A site built mostly from loops asks a binder to cover hydrophobic side chains while satisfying the charges and backbone groups among them. Here such a site lay on a BolA-like protein from Eumetazoa, and the binder was a nanobody. All structures and outcomes were computed rather than measured, so experiments might disagree.

Target sequence: MATEEKPIETAILKVLKEKLQPKHLEVINESYMHNVPKGAETHFKVYIVADEFESMTLIKRHRLVNGILKEALDWKFPHALSIDAKSTSQWDPNYATEKSPNCKGGFGK

Starting nanobody: QLQLVESGGGLVQAGGSMRLSCAASRNIADELVGWHRQAPGKQRELVAKIYGTMPDYADSVKGRFTISRDNTKNTVYLQMNSLKVEDTAVYYCAAYNYYTGAEYWGQGTQVTVSS

Folding the sequences together gives this model.
Amino acid sequence: MATEEKPIETAILKVLKEKLQPKHLEVINESYMHNVPKGAETHFKVYIVADEFESMTLIKRHRLVNGILKEALDWKFPHALSIDAKSTSQWDPNYATEKSPNCKGGFGK
Amino acid sequence: QLQLVESGGGLVQAGGSMRLSCAASRNIADELVGWHRQAPGKQRELVAKIYGTMPDYADSVKGRFTISRDNTKNTVYLQMNSLKVEDTAVYYCAAYNYYTGAEYWGQGTQVTVSS
């Protein structure tokens, strides 16, 4: 995980940790998969596991995560945001590790 | 430095159309560019934004406003159709660079929609 300046990625991590206290959180910049300048912060995937999701439908989980991020990022909200939101009971740490193959394997390059 | 200058505002009757221009002092093809507006006594709000060829709009203006860019002129446009009195505001152009985190704002242009 890079610790250098990444203002949008850092803001997403901070606000989701503060608002949802997730058991697991991954914020993945997928901008390189699109025709955008190198280092752009336009496309993200968020994988988040939280106890609060146990009582929510998938649609409600997505609305909650989107709402938190739109409030925090305002007009600089990413162009595309993919959300994988699981409750703690739905989460298997081994599956999360295996579900996200290495970049070369996952992208067929 | 980046300078942004808005133009094209003025007085227009409800139902009318107007096009705003945001001229940049240098190439902004790689910047996120947004049109924002601030009505008297209200907070500034995003109206439309564009990155590359991908626009996004506030719900209140969808179907009526179109953002576009002409990179050969370093200019971003806001075409406003079917204007309503509630569209009256100062309109600001802003640019944000995802790599540097730099954010720049223009001085604004007044749009007044009369009934």

Residues are numbered sequentially along each chain, without an antibody scheme. In the starting model, binder Leu32, His36, Leu46, Ala94, Tyr96 and Glu103 surrounded target Trp75. Binder Lys49 hydrogen-bonded to the nearby target backbone, while binder Tyr51, Tyr98 and Tyr99 met the target loop from Pro37 to Thr42. This design was the first running best.

The design carrying L32F+Y98A was predicted to bind less well than the start. Binder Leu32 in CDR1 had rested against target Trp75 and Lys76, and Tyr98 in CDR3 against target Ile8, Glu41 and Thr42. The variant could not be placed reliably, leaving its contacts and each substitution's share unknown.

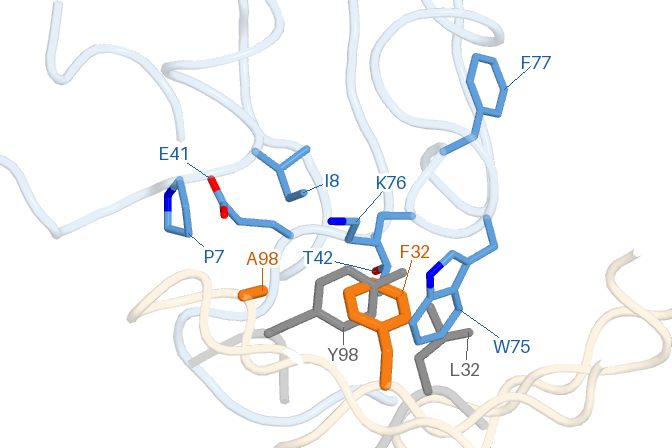
L32F+Y98A near target Ile8, Glu41, Thr42, Trp75 and Lys76, with old side chains gray, new ones orange and target residues blue. Here and below, any dashes link polar atoms that lie close in one sampled model; the text goes by what most predictions agree on, which may be fewer bonds.

When A94L+Y98K was introduced, predicted binding stayed about the same. In CDR3, Leu94 touched target Trp75 as alanine had. Binder Lys98 traded the ring's contacts for target Pro7 and a hydrogen bond to the Lys38 backbone, and binder Asp56 engaged target His79. Gains may have offset losses, and the start was retained.

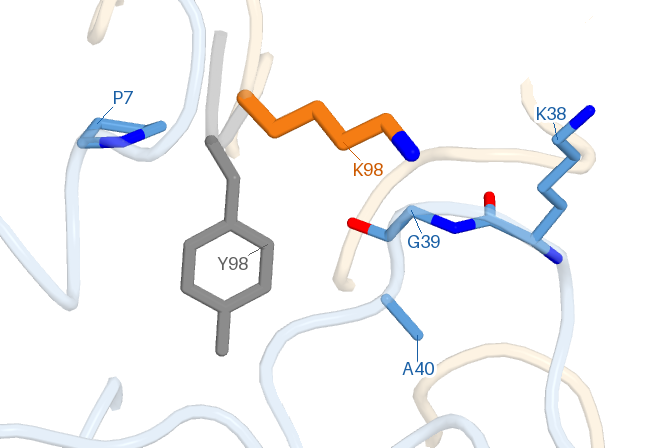
Y98K near target Pro7 and Lys38, with the old binder laid onto the new pose.

The model suggested that L32W+M54N lowered affinity. This put a bulky indole where binder Leu32 had met target Trp75 and Lys76, and a short amide where Met54 in CDR2 had met target His79. Crowding or lost packing was plausible, but no trustworthy structure emerged.

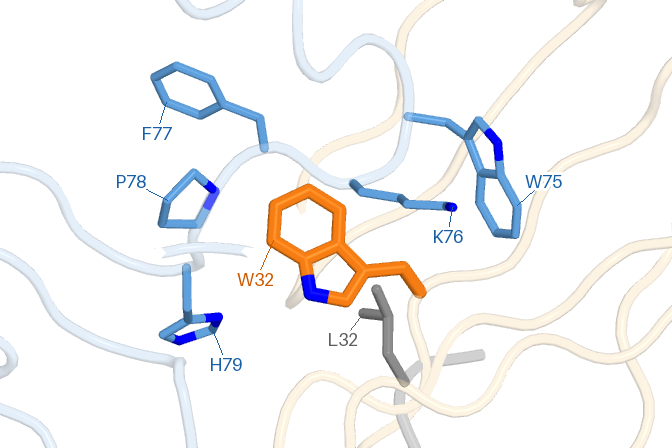
L32W near target Trp75, Lys76, Phe77 and His79.

With A94Y+Y96I, the nanobody fell below the running best in predicted binding. Both original CDR3 residues had touched target Trp75, with binder Tyr96 also reaching target Lys76. The new arrangement was uncertain, though a ring at 94 apparently could not replace one at 96.

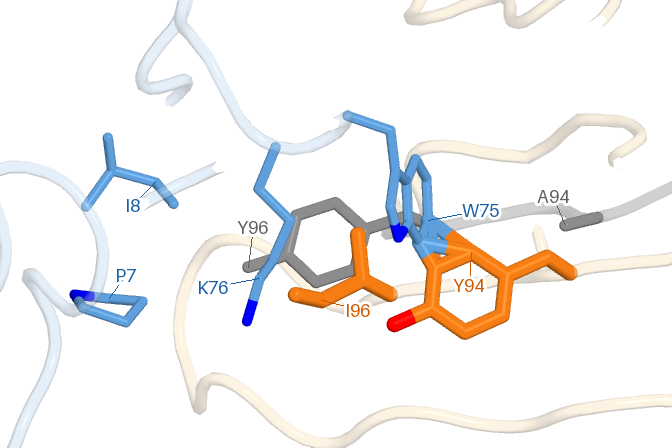
A94Y+Y96I near target Pro7, Ile8, Trp75 and Lys76.

Introducing Y98F improved predicted binding, and this design became the running best. Without the hydroxyl, binder Phe98 kept target Ile8 and Glu41 but lost Thr42, while binder Asp56 settled against target His79. The ring seemed sufficient here, although these small shifts did not clearly explain the gain.

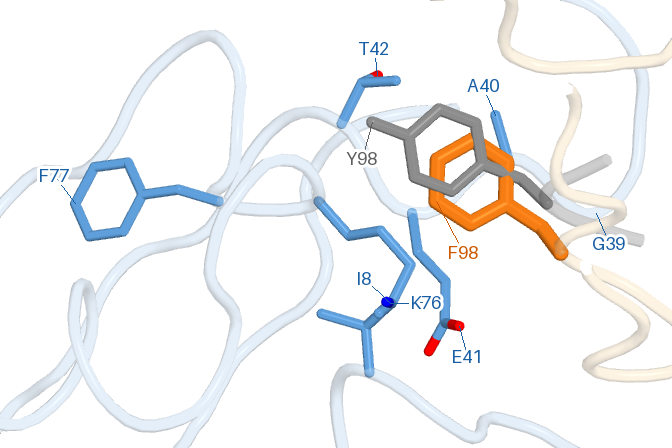
Y98F near target Ile8, Glu41 and Thr42.

According to the model, K49W+Y51H left affinity far lower. In CDR2, Lys49 had lain against target Trp75 and hydrogen-bonded to the backbone of Trp75 and Phe77, while binder Tyr51 had covered target Pro37, Ala40 and Thr42. No dependable pose was found, but a rigid indole would probably struggle to reproduce the bonds of lysine's flexible amine.

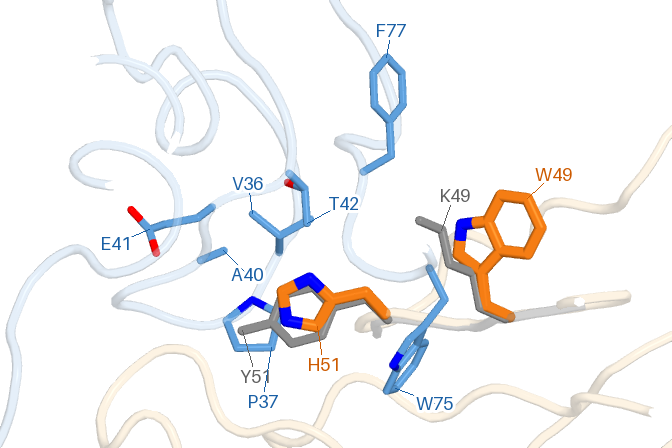
K49W+Y51H laid onto the earlier pose, near target Pro37, Thr42, Trp75 and Phe77.

The design with K49F+D56L was predicted to bind far more weakly than the running best. Neither new CDR2 side chain could form hydrogen bonds, as Lys49 had with the target backbone and Asp56 with target His79. Their loss was a likely cause, though the geometry was unresolved and the effects inseparable.

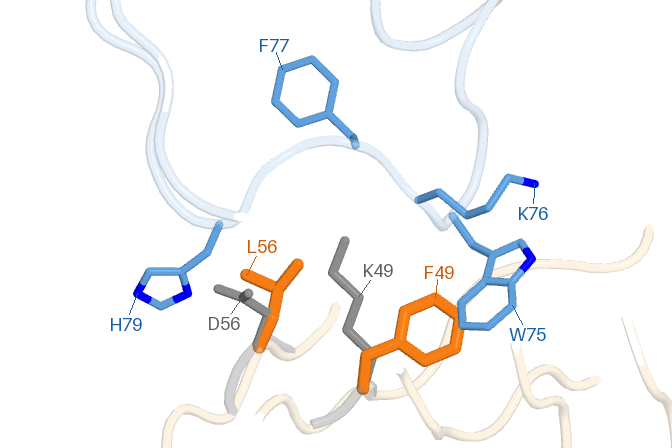
K49F+D56L laid onto the earlier pose, near target Trp75, Phe77 and His79.

When D56P+F98S went in, predicted binding weakened. The binder gave up both the carboxylate that bonded to target His79 and the ring that lay on target Ile8 and Glu41. Either might have mattered, and the variant's placement was too doubtful to interpret.

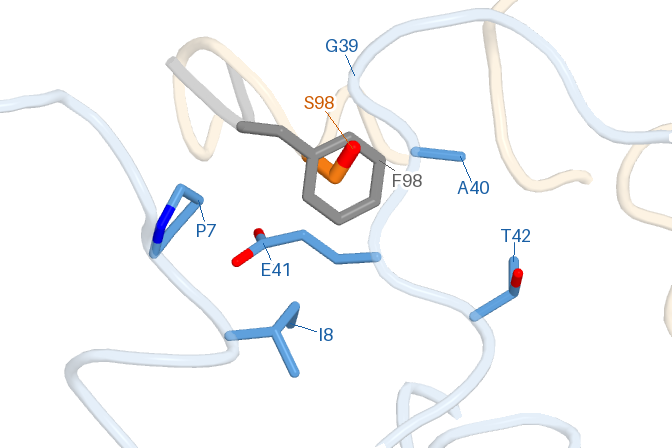
F98S near target Ile8, Glu41 and Thr42.

The model indicated that Y96F+Y99H raised affinity, and both substitutions were carried forward. Binder Phe96 kept tyrosine's contacts with target Ile8, Trp75 and Lys76 and added Pro7. Binder Tyr99, also in CDR3, had by then only grazed target Thr3 and Glu4, whereas histidine met target Gly39. A less polar ring may have suited the hydrophobic patch, but neither substitution was tested alone.

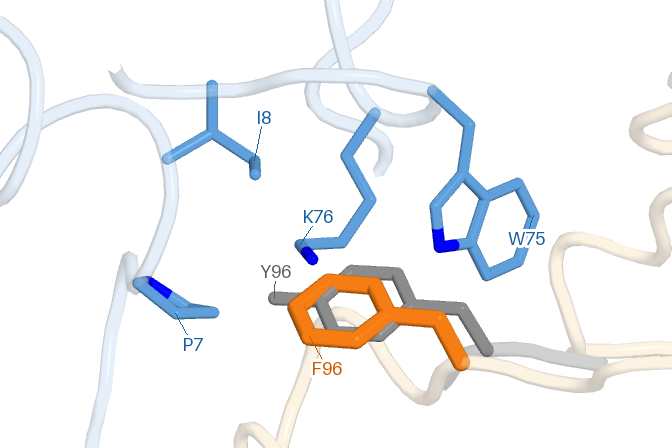
Y96F near target Pro7, Ile8, Trp75 and Lys76.

Carrying Y51K+F96G, the binder fell far short of the running best in computed binding. Glycine removed the ring spanning target Pro7, Ile8, Trp75 and Lys76, and lysine put a charge where tyrosine had covered target Pro37, Ala40 and Thr42. Without a credible pose, lost packing remained an inference.

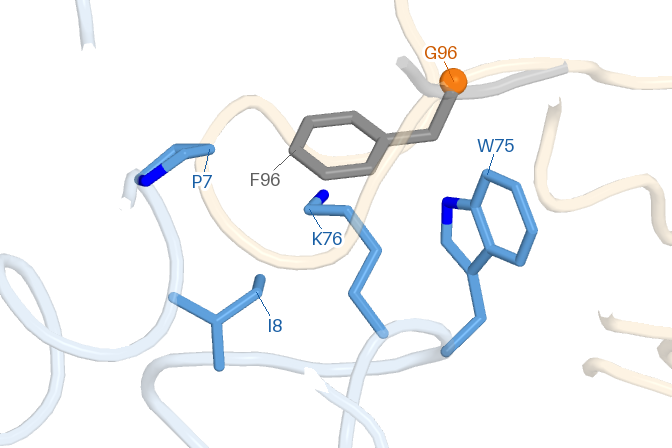
F96G laid onto the earlier pose, near target Pro7, Ile8, Trp75 and Lys76.

With P55I introduced, predicted binding was about unchanged, and proline was kept. Both side chains at this CDR2 position merely brushed target His79, which suggested a peripheral role.

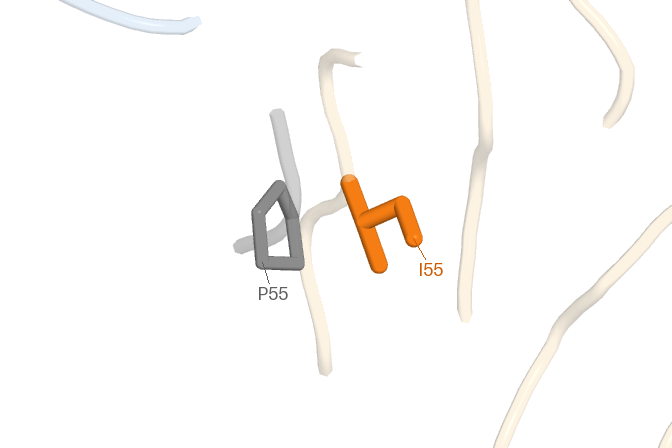
P55I, with no target residue close enough to be drawn.

The model put affinity far lower after F96V. Binder Val96 still touched target Trp75 and Lys76 but missed Pro7 and Ile8, and binder Met54 lost target Val36, Thr42 and His43. This lone substitution suggested that being hydrophobic was insufficient: the position needed a ring's reach to bridge the target's helix and loop.

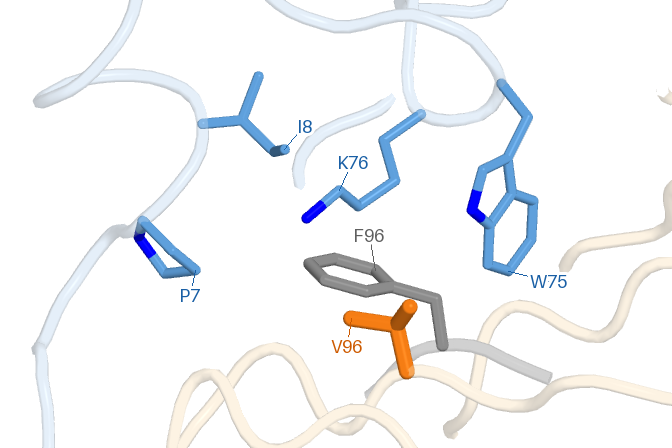
F96V near target Pro7, Ile8, Trp75 and Lys76.

The design carrying L32F alone was predicted to bind far worse than the running best. Like leucine, binder Phe32 contacted target Trp75 and Lys76, but binder Met54 and Phe98 both lost target Thr42, which they touched in the running best. Extra bulk may have shifted the nanobody, consistent with both earlier designs bearing rings here.

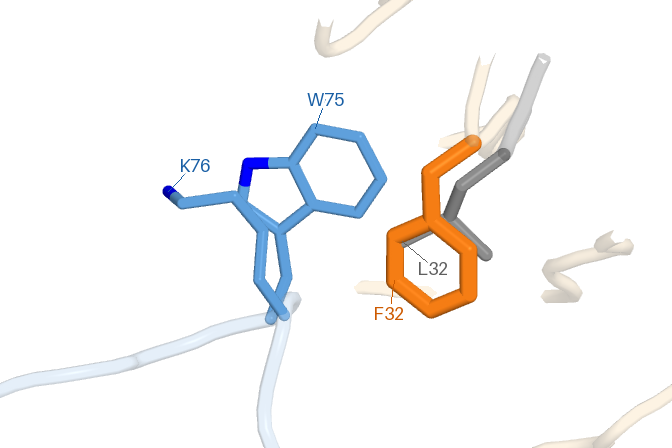
L32F near target Trp75 and Lys76.

Introducing G101A+E103I weakened predicted binding. In CDR3, Ala101 rested on target Pro7, which glycine had scarcely reached. Binder Ile103 stayed against target Trp75 but lacked glutamate's hydrogen bond to it and salt bridge to target Lys76. Those polar losses probably outweighed the added methyl contact.

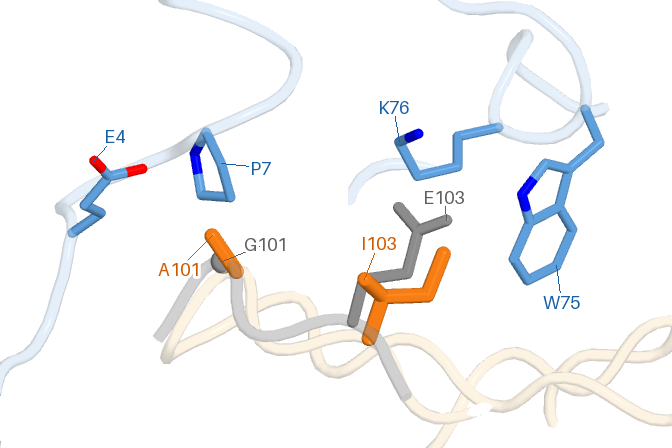
G101A+E103I near target Glu4, Pro7, Trp75 and Lys76.

The model suggested that F98Y+G101R reduced affinity. Binder Tyr98 kept target Ile8 but exchanged Glu41 and Thr42 for Pro7, where binder Arg101 also landed. Binder Phe96 meanwhile lost target Pro7 and Ile8, so the newcomers may have displaced it from the helix.

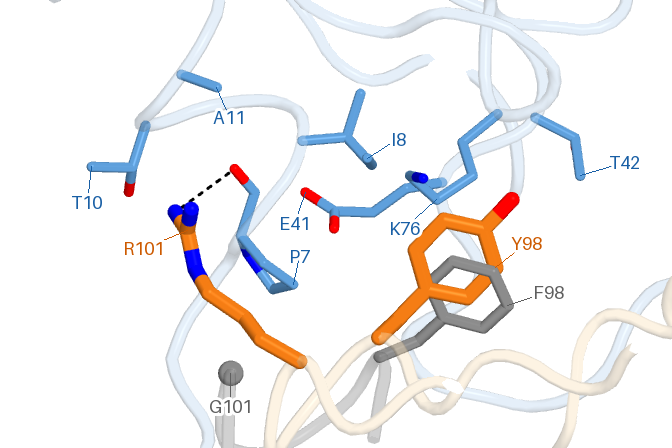
F98Y+G101R near target Pro7, Ile8, Glu41 and Thr42.

With Y51M+F98Y, the nanobody outperformed the running best in predicted binding and replaced it. Binder Met51 covered target Pro37, Ala40 and Thr42 as tyrosine had, while binder Tyr98 kept target Ile8 and Glu41 and swapped Thr42 for Ala40. Flexible methionine may have fitted the loop better, but the credit could not be divided, and the hydroxyl's value at 98 seemed to depend on its neighbours.

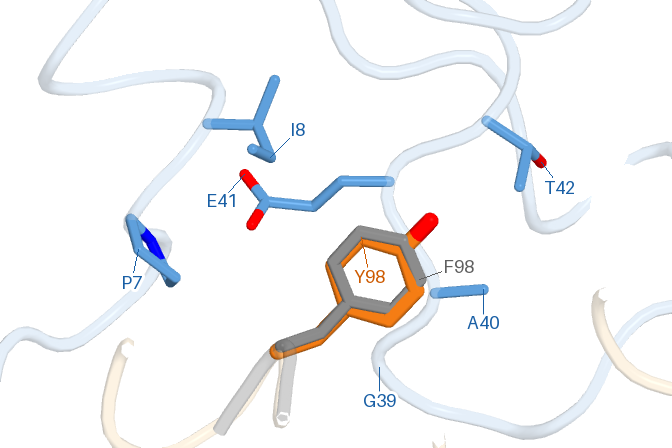
F98Y near target Ile8, Ala40, Glu41 and Thr42.

That design was the best overall, with a confidently modelled interface and far better predicted binding than the start. Because position 98 had returned to tyrosine, its net change was Y51M+Y96F+Y99H.

Final nanobody: QLQLVESGGGLVQAGGSMRLSCAASRNIADELVGWHRQAPGKQRELVAKIMGTMPDYADSVKGRFTISRDNTKNTVYLQMNSLKVEDTAVYYCAAFNYHTGAEYWGQGTQVTVSS

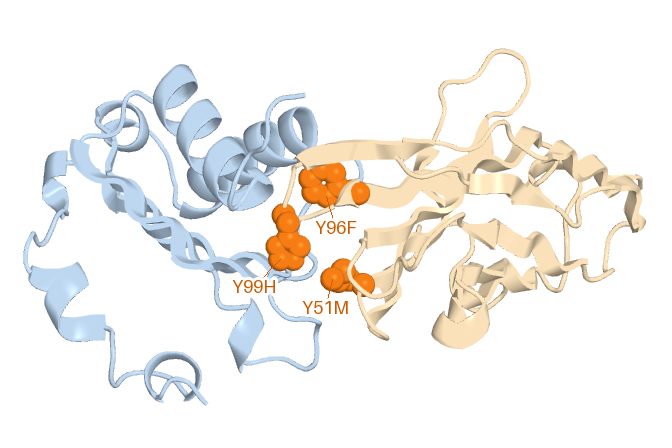
The final complex, with the target pale blue, the binder pale orange and side chains that differ from the start as orange spheres.

The predictions favored a binder that enclosed target Trp75 and satisfied the polar groups around it. That meant Lys49 for the target backbone, Glu103 for target Trp75 and Lys76, and Asp56 for target His79, although each was only changed alongside another residue. The clearest preferences were a ring at binder position 96, phenylalanine in the best design, reaching target Pro7 and Ile8, and leucine at 32. Along the target's Pro37 to Thr42 loop, the favored pairing was methionine at 51 with an aromatic residue at 98. The predictions argued against rings at 32, smaller side chains at 96, and hydrophobic replacements for the polar anchors.